Q: The target is an antibiotic biosynthesis monooxygenase from Salipiger bermudensis, with this sequence: MYKFIITIDCQPGTRAKILARAPEAQRATRAEPGCIAYDFFTCTDDPDRLVFVESWADEAAHAFHMEQAHTRDFIAFHEQFHRSLTFETINVAG

The starting design is an 87-residue minibinder: MKFNLDFKKYGIDLSEKEEKEITKTLDDLFDEQSKGSKDEEKLIRAYQVAEKKLNEILQEKGFKIYNIMKLGMQLYKEFKKYEKELQ

Co-folded model of the target and the binder:
């Protein structure tokens, strides 16, 4: 299993714009072979922080995801609104 | 650790000096955190420190997130190669 945690520090007032696209991003991503989870979360006490968690069957499933047009478009879209993005790879044994 | 990253392949156009400086920074951070351990939890923590630093550096230089993420996939493959060689 290959898991990713992505944290976006949004420009003030822009988190909602990214979240408005979340249902479409989730639908498209969850339809991809090897997608186990693709979920969005908000920080309870930071209105500008958005976290999403991805789980993939393997690295190949995630590599396929990164090549999809909807993935490129969504990254380009939310990039307009963040002050920074970090990603953290979690290697889950088993 | 000796991360072997092809920055230009992933759209990250840097000078050779900058590439070497960034790579050395990541290697040093990984080595400082892992301290030569073979413990998987310590190794993944060392990798995560290097991963975070790479993201910070390249975002500060203004590179596109998609390109940074693609390079990060290569960074992870380099780590997994290192980890396997310790087994």
């Amino acid at each position: 299993m290959y898991k990713f945690i992505i944290t976006i520090d949004c420009q003030p007032g822009t988190r909602a714009k990214i979240l408005a696209r979340a249902p479409e991003a989730q639908r498209a991503t969850r339809a991809e072979p090897g997608c186990i989870a693709y979920d969005f979360f908000t920080c309870t006490d930071d209105p500008d922080r958005l976290v999403f968690v991805e789980s993939w069957a393997d690295e190949a499933a995630h590599a396929f995801h990164m090549e999809q047009a909807h993935t490129r478009d969504f990254i380009a879209f939310h990039e307009q609104f963040h002050r920074s993005l970090t990603f953290e790879t979690i290697n889950v044994a088993g | 650790m000796k991360f072997n990253l092809d920055f230009k392949k992933y759209g990250i156009d840097l000078s050779e000096k900058e590439e070497k400086e960034i790579t050395k920074t990541l290697d040093d951070l990984f080595d400082e955190q892992s301290k030569g351990s073979k413990d998987e939890e310590k190794l993944i923590r060392a990798y995560q420190v290097a991963e975070k630093k790479l993201n910070e550096i390249l975002q500060e230089k203004g590179f596109k997130i998609y390109n940074i993420m693609k390079l990060g996939m290569q960074l992870y493959k380099e780590f997994k190669k290192y980890e396997k060689e310790l087994q």

Where do they meet?

A: The binder's second helix lies along a target strand, around L85 to T89. Its third helix faces the target's helical residues, including H62, M66, I75 and E79. All structures and changes in binding here are computed, and none has been measured.

Q: What does the binder mutation I65V do?

A: I65, in the third helix, nestles against the target's I75, E79, H82 and L85, with a backbone hydrogen bond to E79. Predicted affinity is essentially unchanged, so the starting sequence remains the working design. Valine loses only H82, and apparently still covers enough of this largely nonpolar patch.

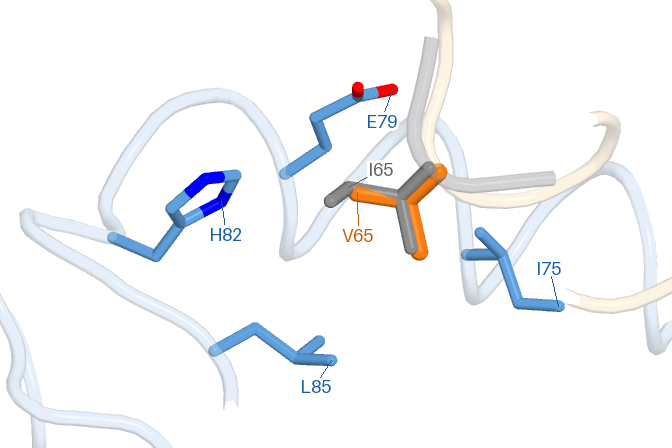
I65V, with the old side chain in gray, the new one in orange and target residues I75, E79, H82 and L85 in blue. Here and below, any dashes link polar atoms that lie close in one sampled model; the text follows the consensus of the predictions, so the two can differ.

Q: What about E51M, in the second helix?

A: E51 lies against the target's F87, E88 and T89, hydrogen bonding to both the backbone and side chain of T89. Predicted affinity decreases, and the variant is dropped. Methionine touches only F87 and cannot replace those bonds, which probably help hold the helix against the strand.

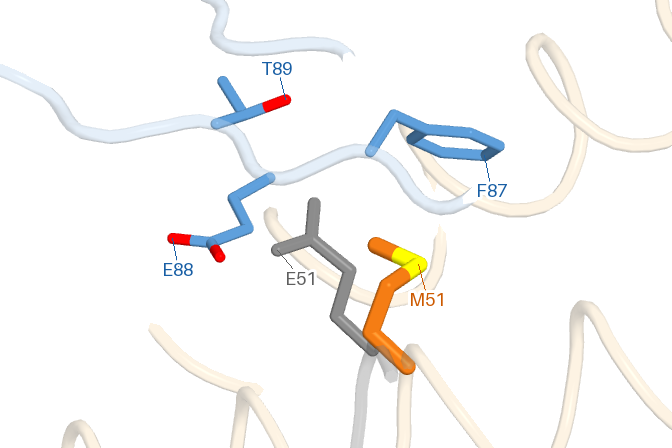
E51M beside target residues F87, E88 and T89.

Q: And K80L, in the third helix?

A: K80 only grazes the target's E59. The mutation decreases predicted affinity, so lysine stays. Leucine grazes E59 too, leaving the contacts uninformative, though losing a positive charge near a glutamate may matter.

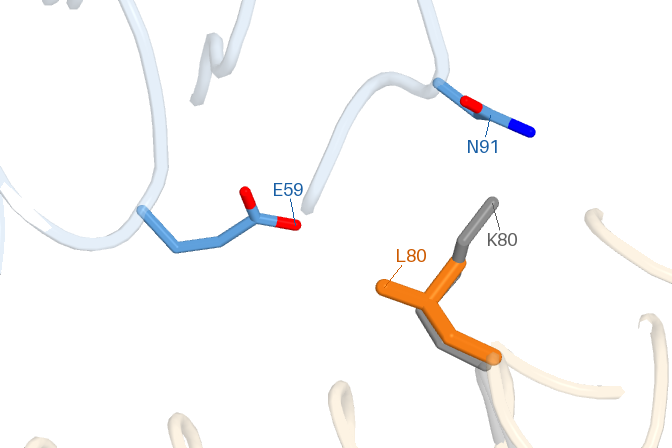
K80L with target residues E59 and N91.

Q: What happens with M69R?

A: M69, in the third helix, rests on the target's M66 and F87. Predicted affinity increases, and this variant becomes the working design. Arginine keeps those contacts while adding a salt bridge to the target's E54 and a hydrogen bond to H62. Its long stem likely stands in for methionine while its charged tip reaches polar partners.

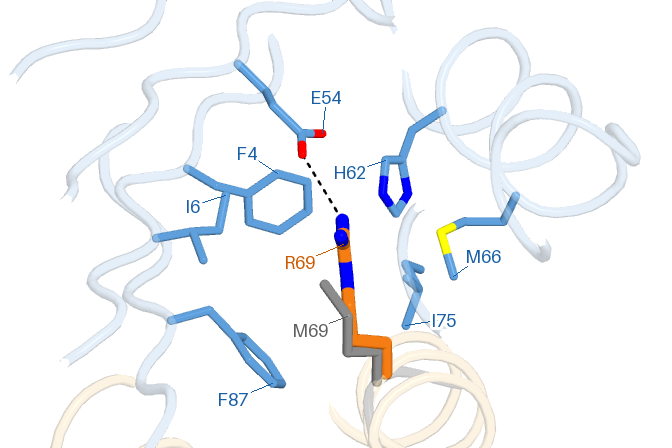
M69R among target residues including E54, H62, M66 and F87.

Q: How does Q59F compare with that?

A: The binder's Q59, in the second helix, touches the target's L85 and hydrogen bonds to its backbone. With phenylalanine, predicted affinity decreases, so Q59 is retained. The ring lies against H82, R83 and S84 instead, which seems a poor exchange for a bond to the strand.

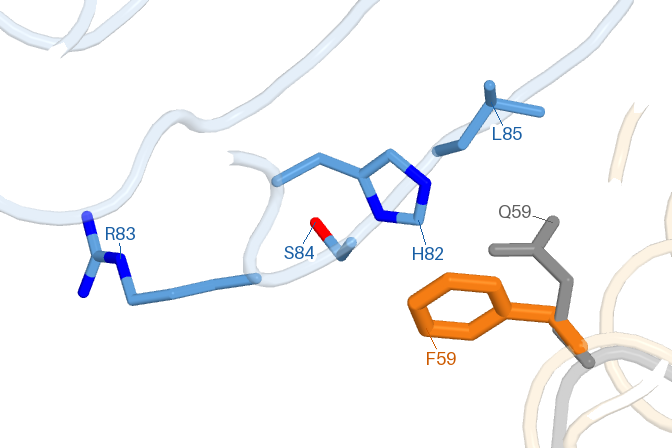
Q59F near target residues H82, R83, S84 and L85.

Q: What about F63L, in the loop between those helices?

A: F63 just brushes the target's E79. Predicted affinity decreases sharply, and the mutation is discarded. Leucine has no lasting target contact, and other contacts rearrange, with binder residues Q48 and Y66 losing their bonds to the target backbone. Phenylalanine may support the binder's own shape, positioning both helices.

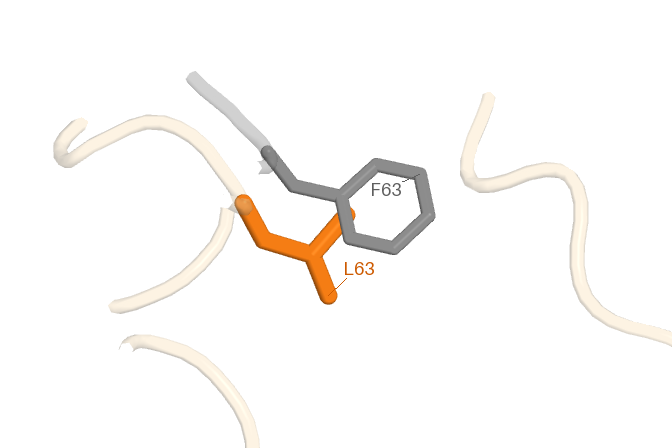
F63L, with no target residue close enough to be drawn.

Q: What does E51Q do?

A: It replaces the glutamate that bonds to the target's T89 and lies along F87 to T89 with an amide. There is a decrease in predicted affinity, so E51 stays. Glutamine preserves the hydrogen bonds but loses the close packing. Those bonds alone appear insufficient, and glutamate's fit or charge may also count.

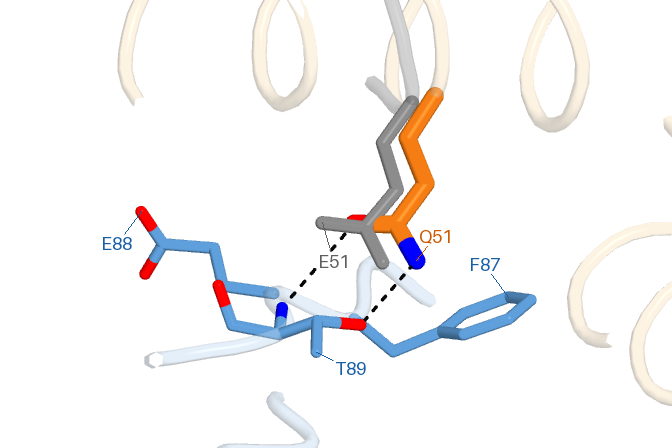
E51Q alongside target residues F87, E88 and T89.

Q: And Y66D, in the third helix?

A: The binder's Y66 leans on the target's M66, R72 and I75, hydrogen bonding to R72 and the M66 backbone. A large decrease in predicted affinity rules this variant out. It has no reliably modelled binding arrangement, so new contacts cannot be described. A short, charged aspartate presumably cannot cover the surface that the ring does.

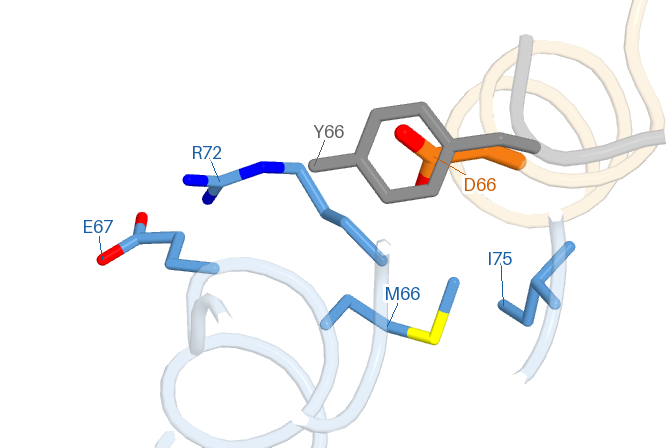
Y66D with target residues M66, E67, R72 and I75.

Q: How does Q48N fare?

A: Q48, in the second helix, hydrogen bonds to the backbone of the target's T89. Predicted affinity holds about level, and the working design keeps Q48. Asparagine makes the same bond and touches E88, suggesting that either amide can serve.

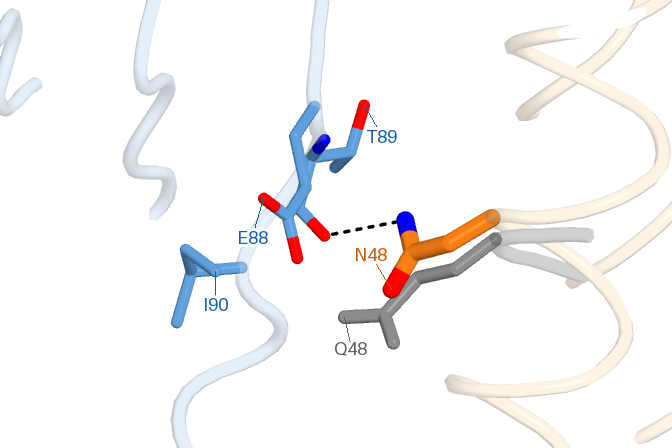
Q48N next to target residues E88, T89 and I90.

Q: What about N55Q, further along that helix?

A: N55 sits against the target's F87. This mutation increases predicted affinity and joins M69R in the working design. Glutamine touches T86 as well as F87, and hydrogen bonds to the F87 backbone. Its extra methylene probably brings the amide within reach of the strand.

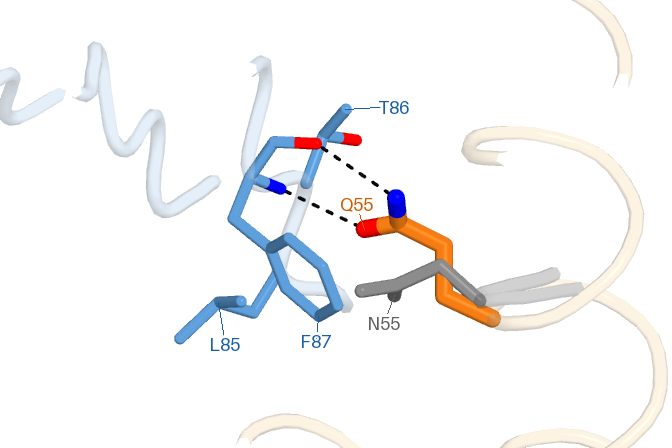
N55Q beside target residues L85, T86 and F87.

Q: What happens with K70R?

A: K70, in the third helix, contacts the target's M66 and forms a salt bridge with E67. Predicted affinity hardly moves, so lysine remains. Arginine loses the bridge and only skims M66, while the binder's I65 gains contact with H82. That particular bridge may be dispensable while the position stays positive.

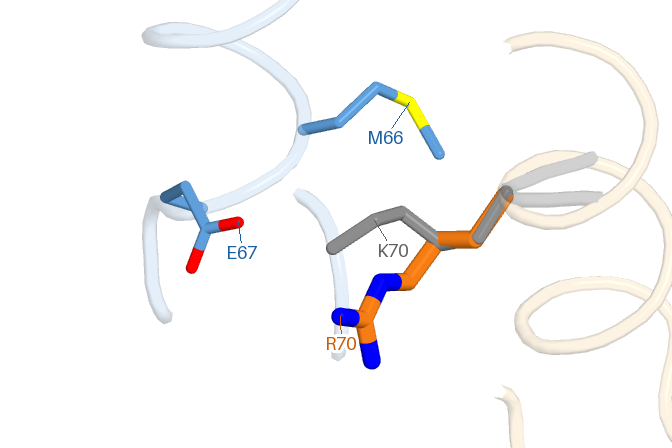
K70R near target residues M66 and E67.

Q: And E51Y?

A: Here an aromatic ring replaces the glutamate that lies along the target's F87 to T89 and bonds to T89. Predicted affinity decreases greatly, and the variant is set aside. Tyrosine touches F87 and T89 without the hydrogen bonds. The binder also shifts, with its Q48, Q55 and I68 losing contacts along the strand, so the ring is probably too bulky.

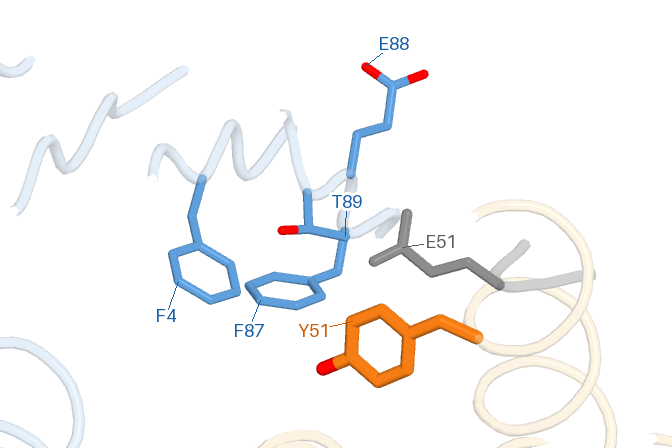
E51Y with target residues F4, F87, E88 and T89.

Q: What does the charge reversal E40K do?

A: E40, in the second helix, has only a glancing contact with the target's terminal G94. Predicted affinity is much the same, and E40 is left in place. Lysine finds no steady partner, so this position likely lies too far out for its charge to matter much.

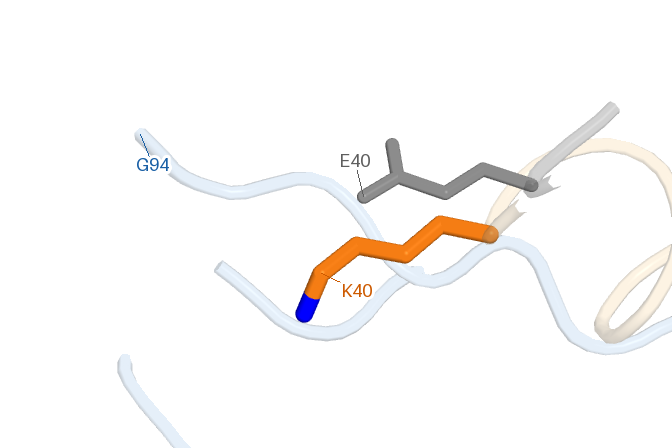
E40K near target residue G94.

Q: How about Y66E?

A: In the current working design, Y66 contacts the target's M66, R72 and I75 and bonds to the M66 backbone. Predicted affinity decreases steeply, so tyrosine is kept. Glutamate touches only R72. Together with the aspartate result, this suggests that a negative charge near R72 cannot substitute for the ring's broad contact and hydrogen bonding.

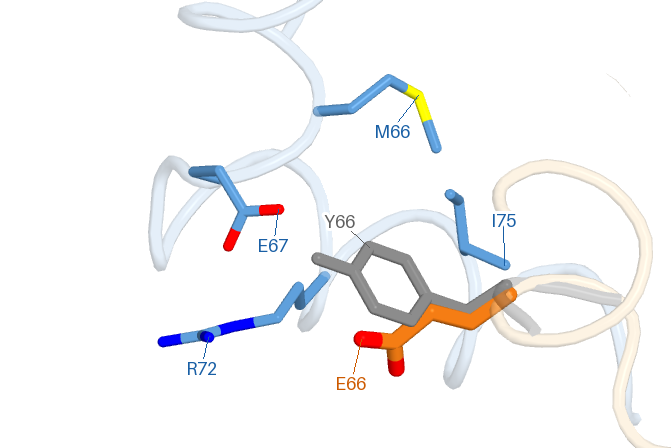
Y66E among target residues M66, E67, R72 and I75.

Q: What about G72K, in the third helix?

A: The binder's G72 makes only faint contact with the target's F87. Predicted affinity decreases, and glycine stays. Lysine does touch F87 and bond to its backbone, and some other bonds appear, but the binder's I68 loses F87 and K70 loses M66. The added side chain may crowd its neighbours, although the contacts do not settle this.

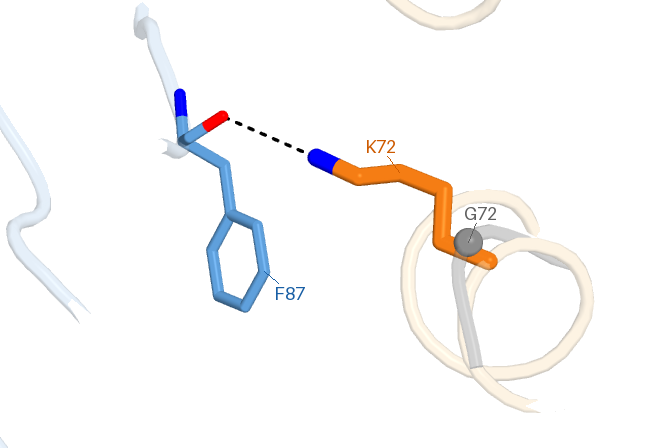
G72K beside target residue F87.

Q: And K70E?

A: This replaces the lysine that touches the target's M66 and pairs with E67. The result is a decrease in predicted affinity, and the variant goes no further. Glutamate scarcely reaches M66 and makes no bridge. Since arginine also loses the bridge without a penalty, repulsion from E67 is the likelier cause.

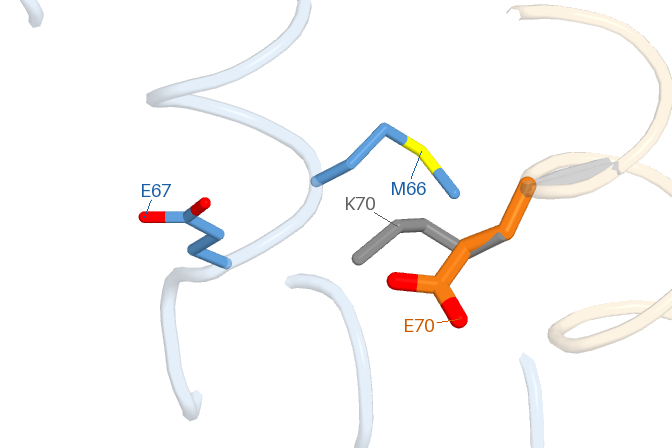
K70E with target residues M66 and E67.

Q: How does M73I fare?

A: M73, in the third helix, fits against the target's H62, A63 and M66. Predicted affinity shows no clear change, so the working design retains methionine. Isoleucine keeps H62 and M66 but loses A63, while the binder's R69 gains contact with I75. Either nonpolar side chain seems adequate.

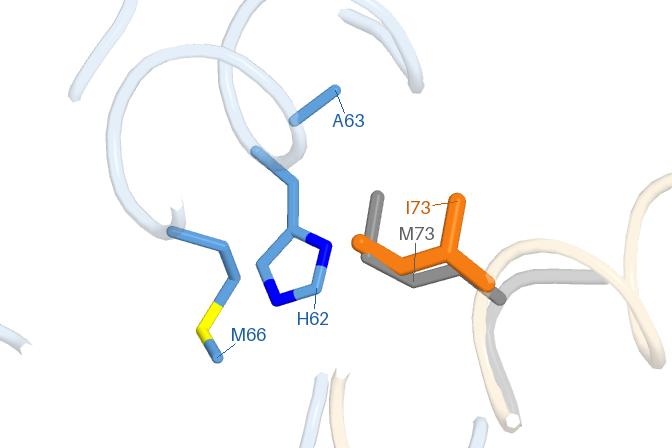
M73I against target residues H62, A63 and M66.

Q: What happens with Y76L?

A: Y76, further along the third helix, touches the target's Y2, E59 and T89. Predicted affinity increases, and the mutation enters the working design. Leucine settles against Y2, F4 and V92, a nonpolar cluster that plausibly suits it better than tyrosine. The binder's K77 also gains a salt bridge to E59 and its Y47 reaches T89, though some packing against T86 and F87 is lost.

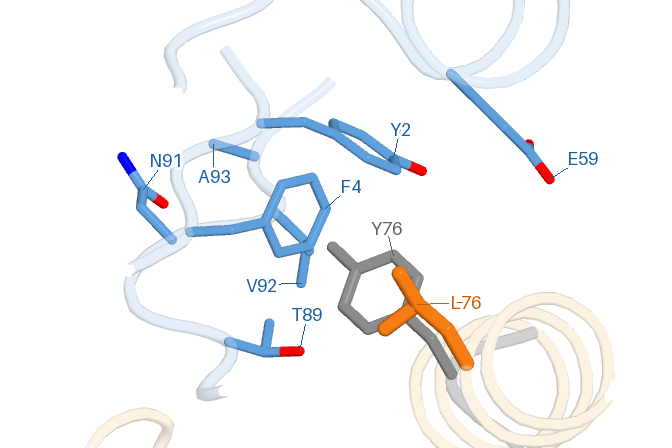
Y76L among target residues including Y2, F4, E59, T89 and V92.

Q: What does E51Y do with L76 in place?

A: E51 now touches the target's E88 and T89 and still hydrogen bonds to T89. Again predicted affinity decreases heavily, and glutamate is retained. Tyrosine contacts only F87. The binder's Q55 trades its bond to the F87 backbone for one to L85, and Q59 loses its own, suggesting that the ring upsets bonding along the strand.

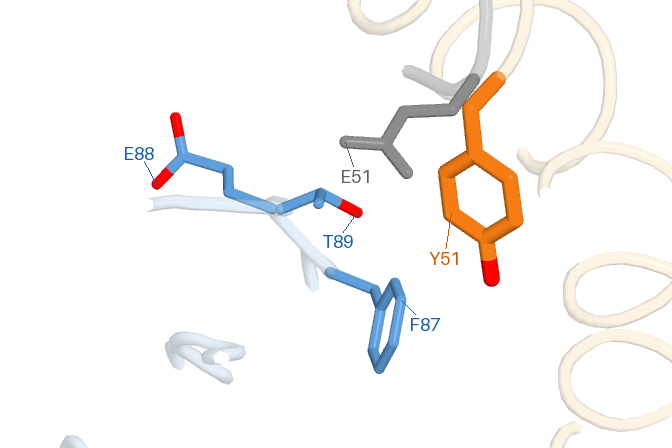
E51Y in the L76 design, with target residues F87, E88 and T89.

Q: Which design is best overall?

A: The one combining M69R, N55Q and Y76L. Its predicted affinity is far above that of the start, and its interface is modelled with confidence. Its sequence is: MKFNLDFKKYGIDLSEKEEKEITKTLDDLFDEQSKGSKDEEKLIRAYQVAEKKLQEILQEKGFKIYNIRKLGMQLLKEFKKYEKELQ

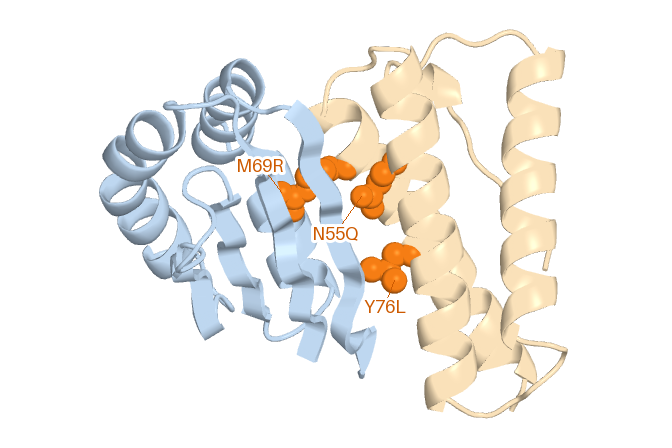
The final complex, with the target in pale blue, the binder in pale orange and the side chains that differ from the start as orange spheres.

Q: What does this target want from a binder?

A: Along the target strand from L85 to T89, the predictions favor polar side chains that reach its backbone: an amide at binder position 48, glutamate at 51, and glutamine at 55 and 59.

On the third helix, they favor nonpolar contact with well-placed polar tips. That means isoleucine or valine at 65, tyrosine at 66 against the target's M66, R72 and I75, and arginine at 69 reaching E54. Methionine or isoleucine suits 73, and leucine at 76 suits the target's Y2, F4 and V92. Positive residues are favored at 70 and 80, near the target's E67 and E59.

The predictions argue against acidic residues at binder positions 66 and 70, aromatic rings at 51 and 59, and even methionine or glutamine at 51. They also favor keeping the binder's F63 and G72, where the replacements tried lower predicted affinity although the original residues hardly contact the target.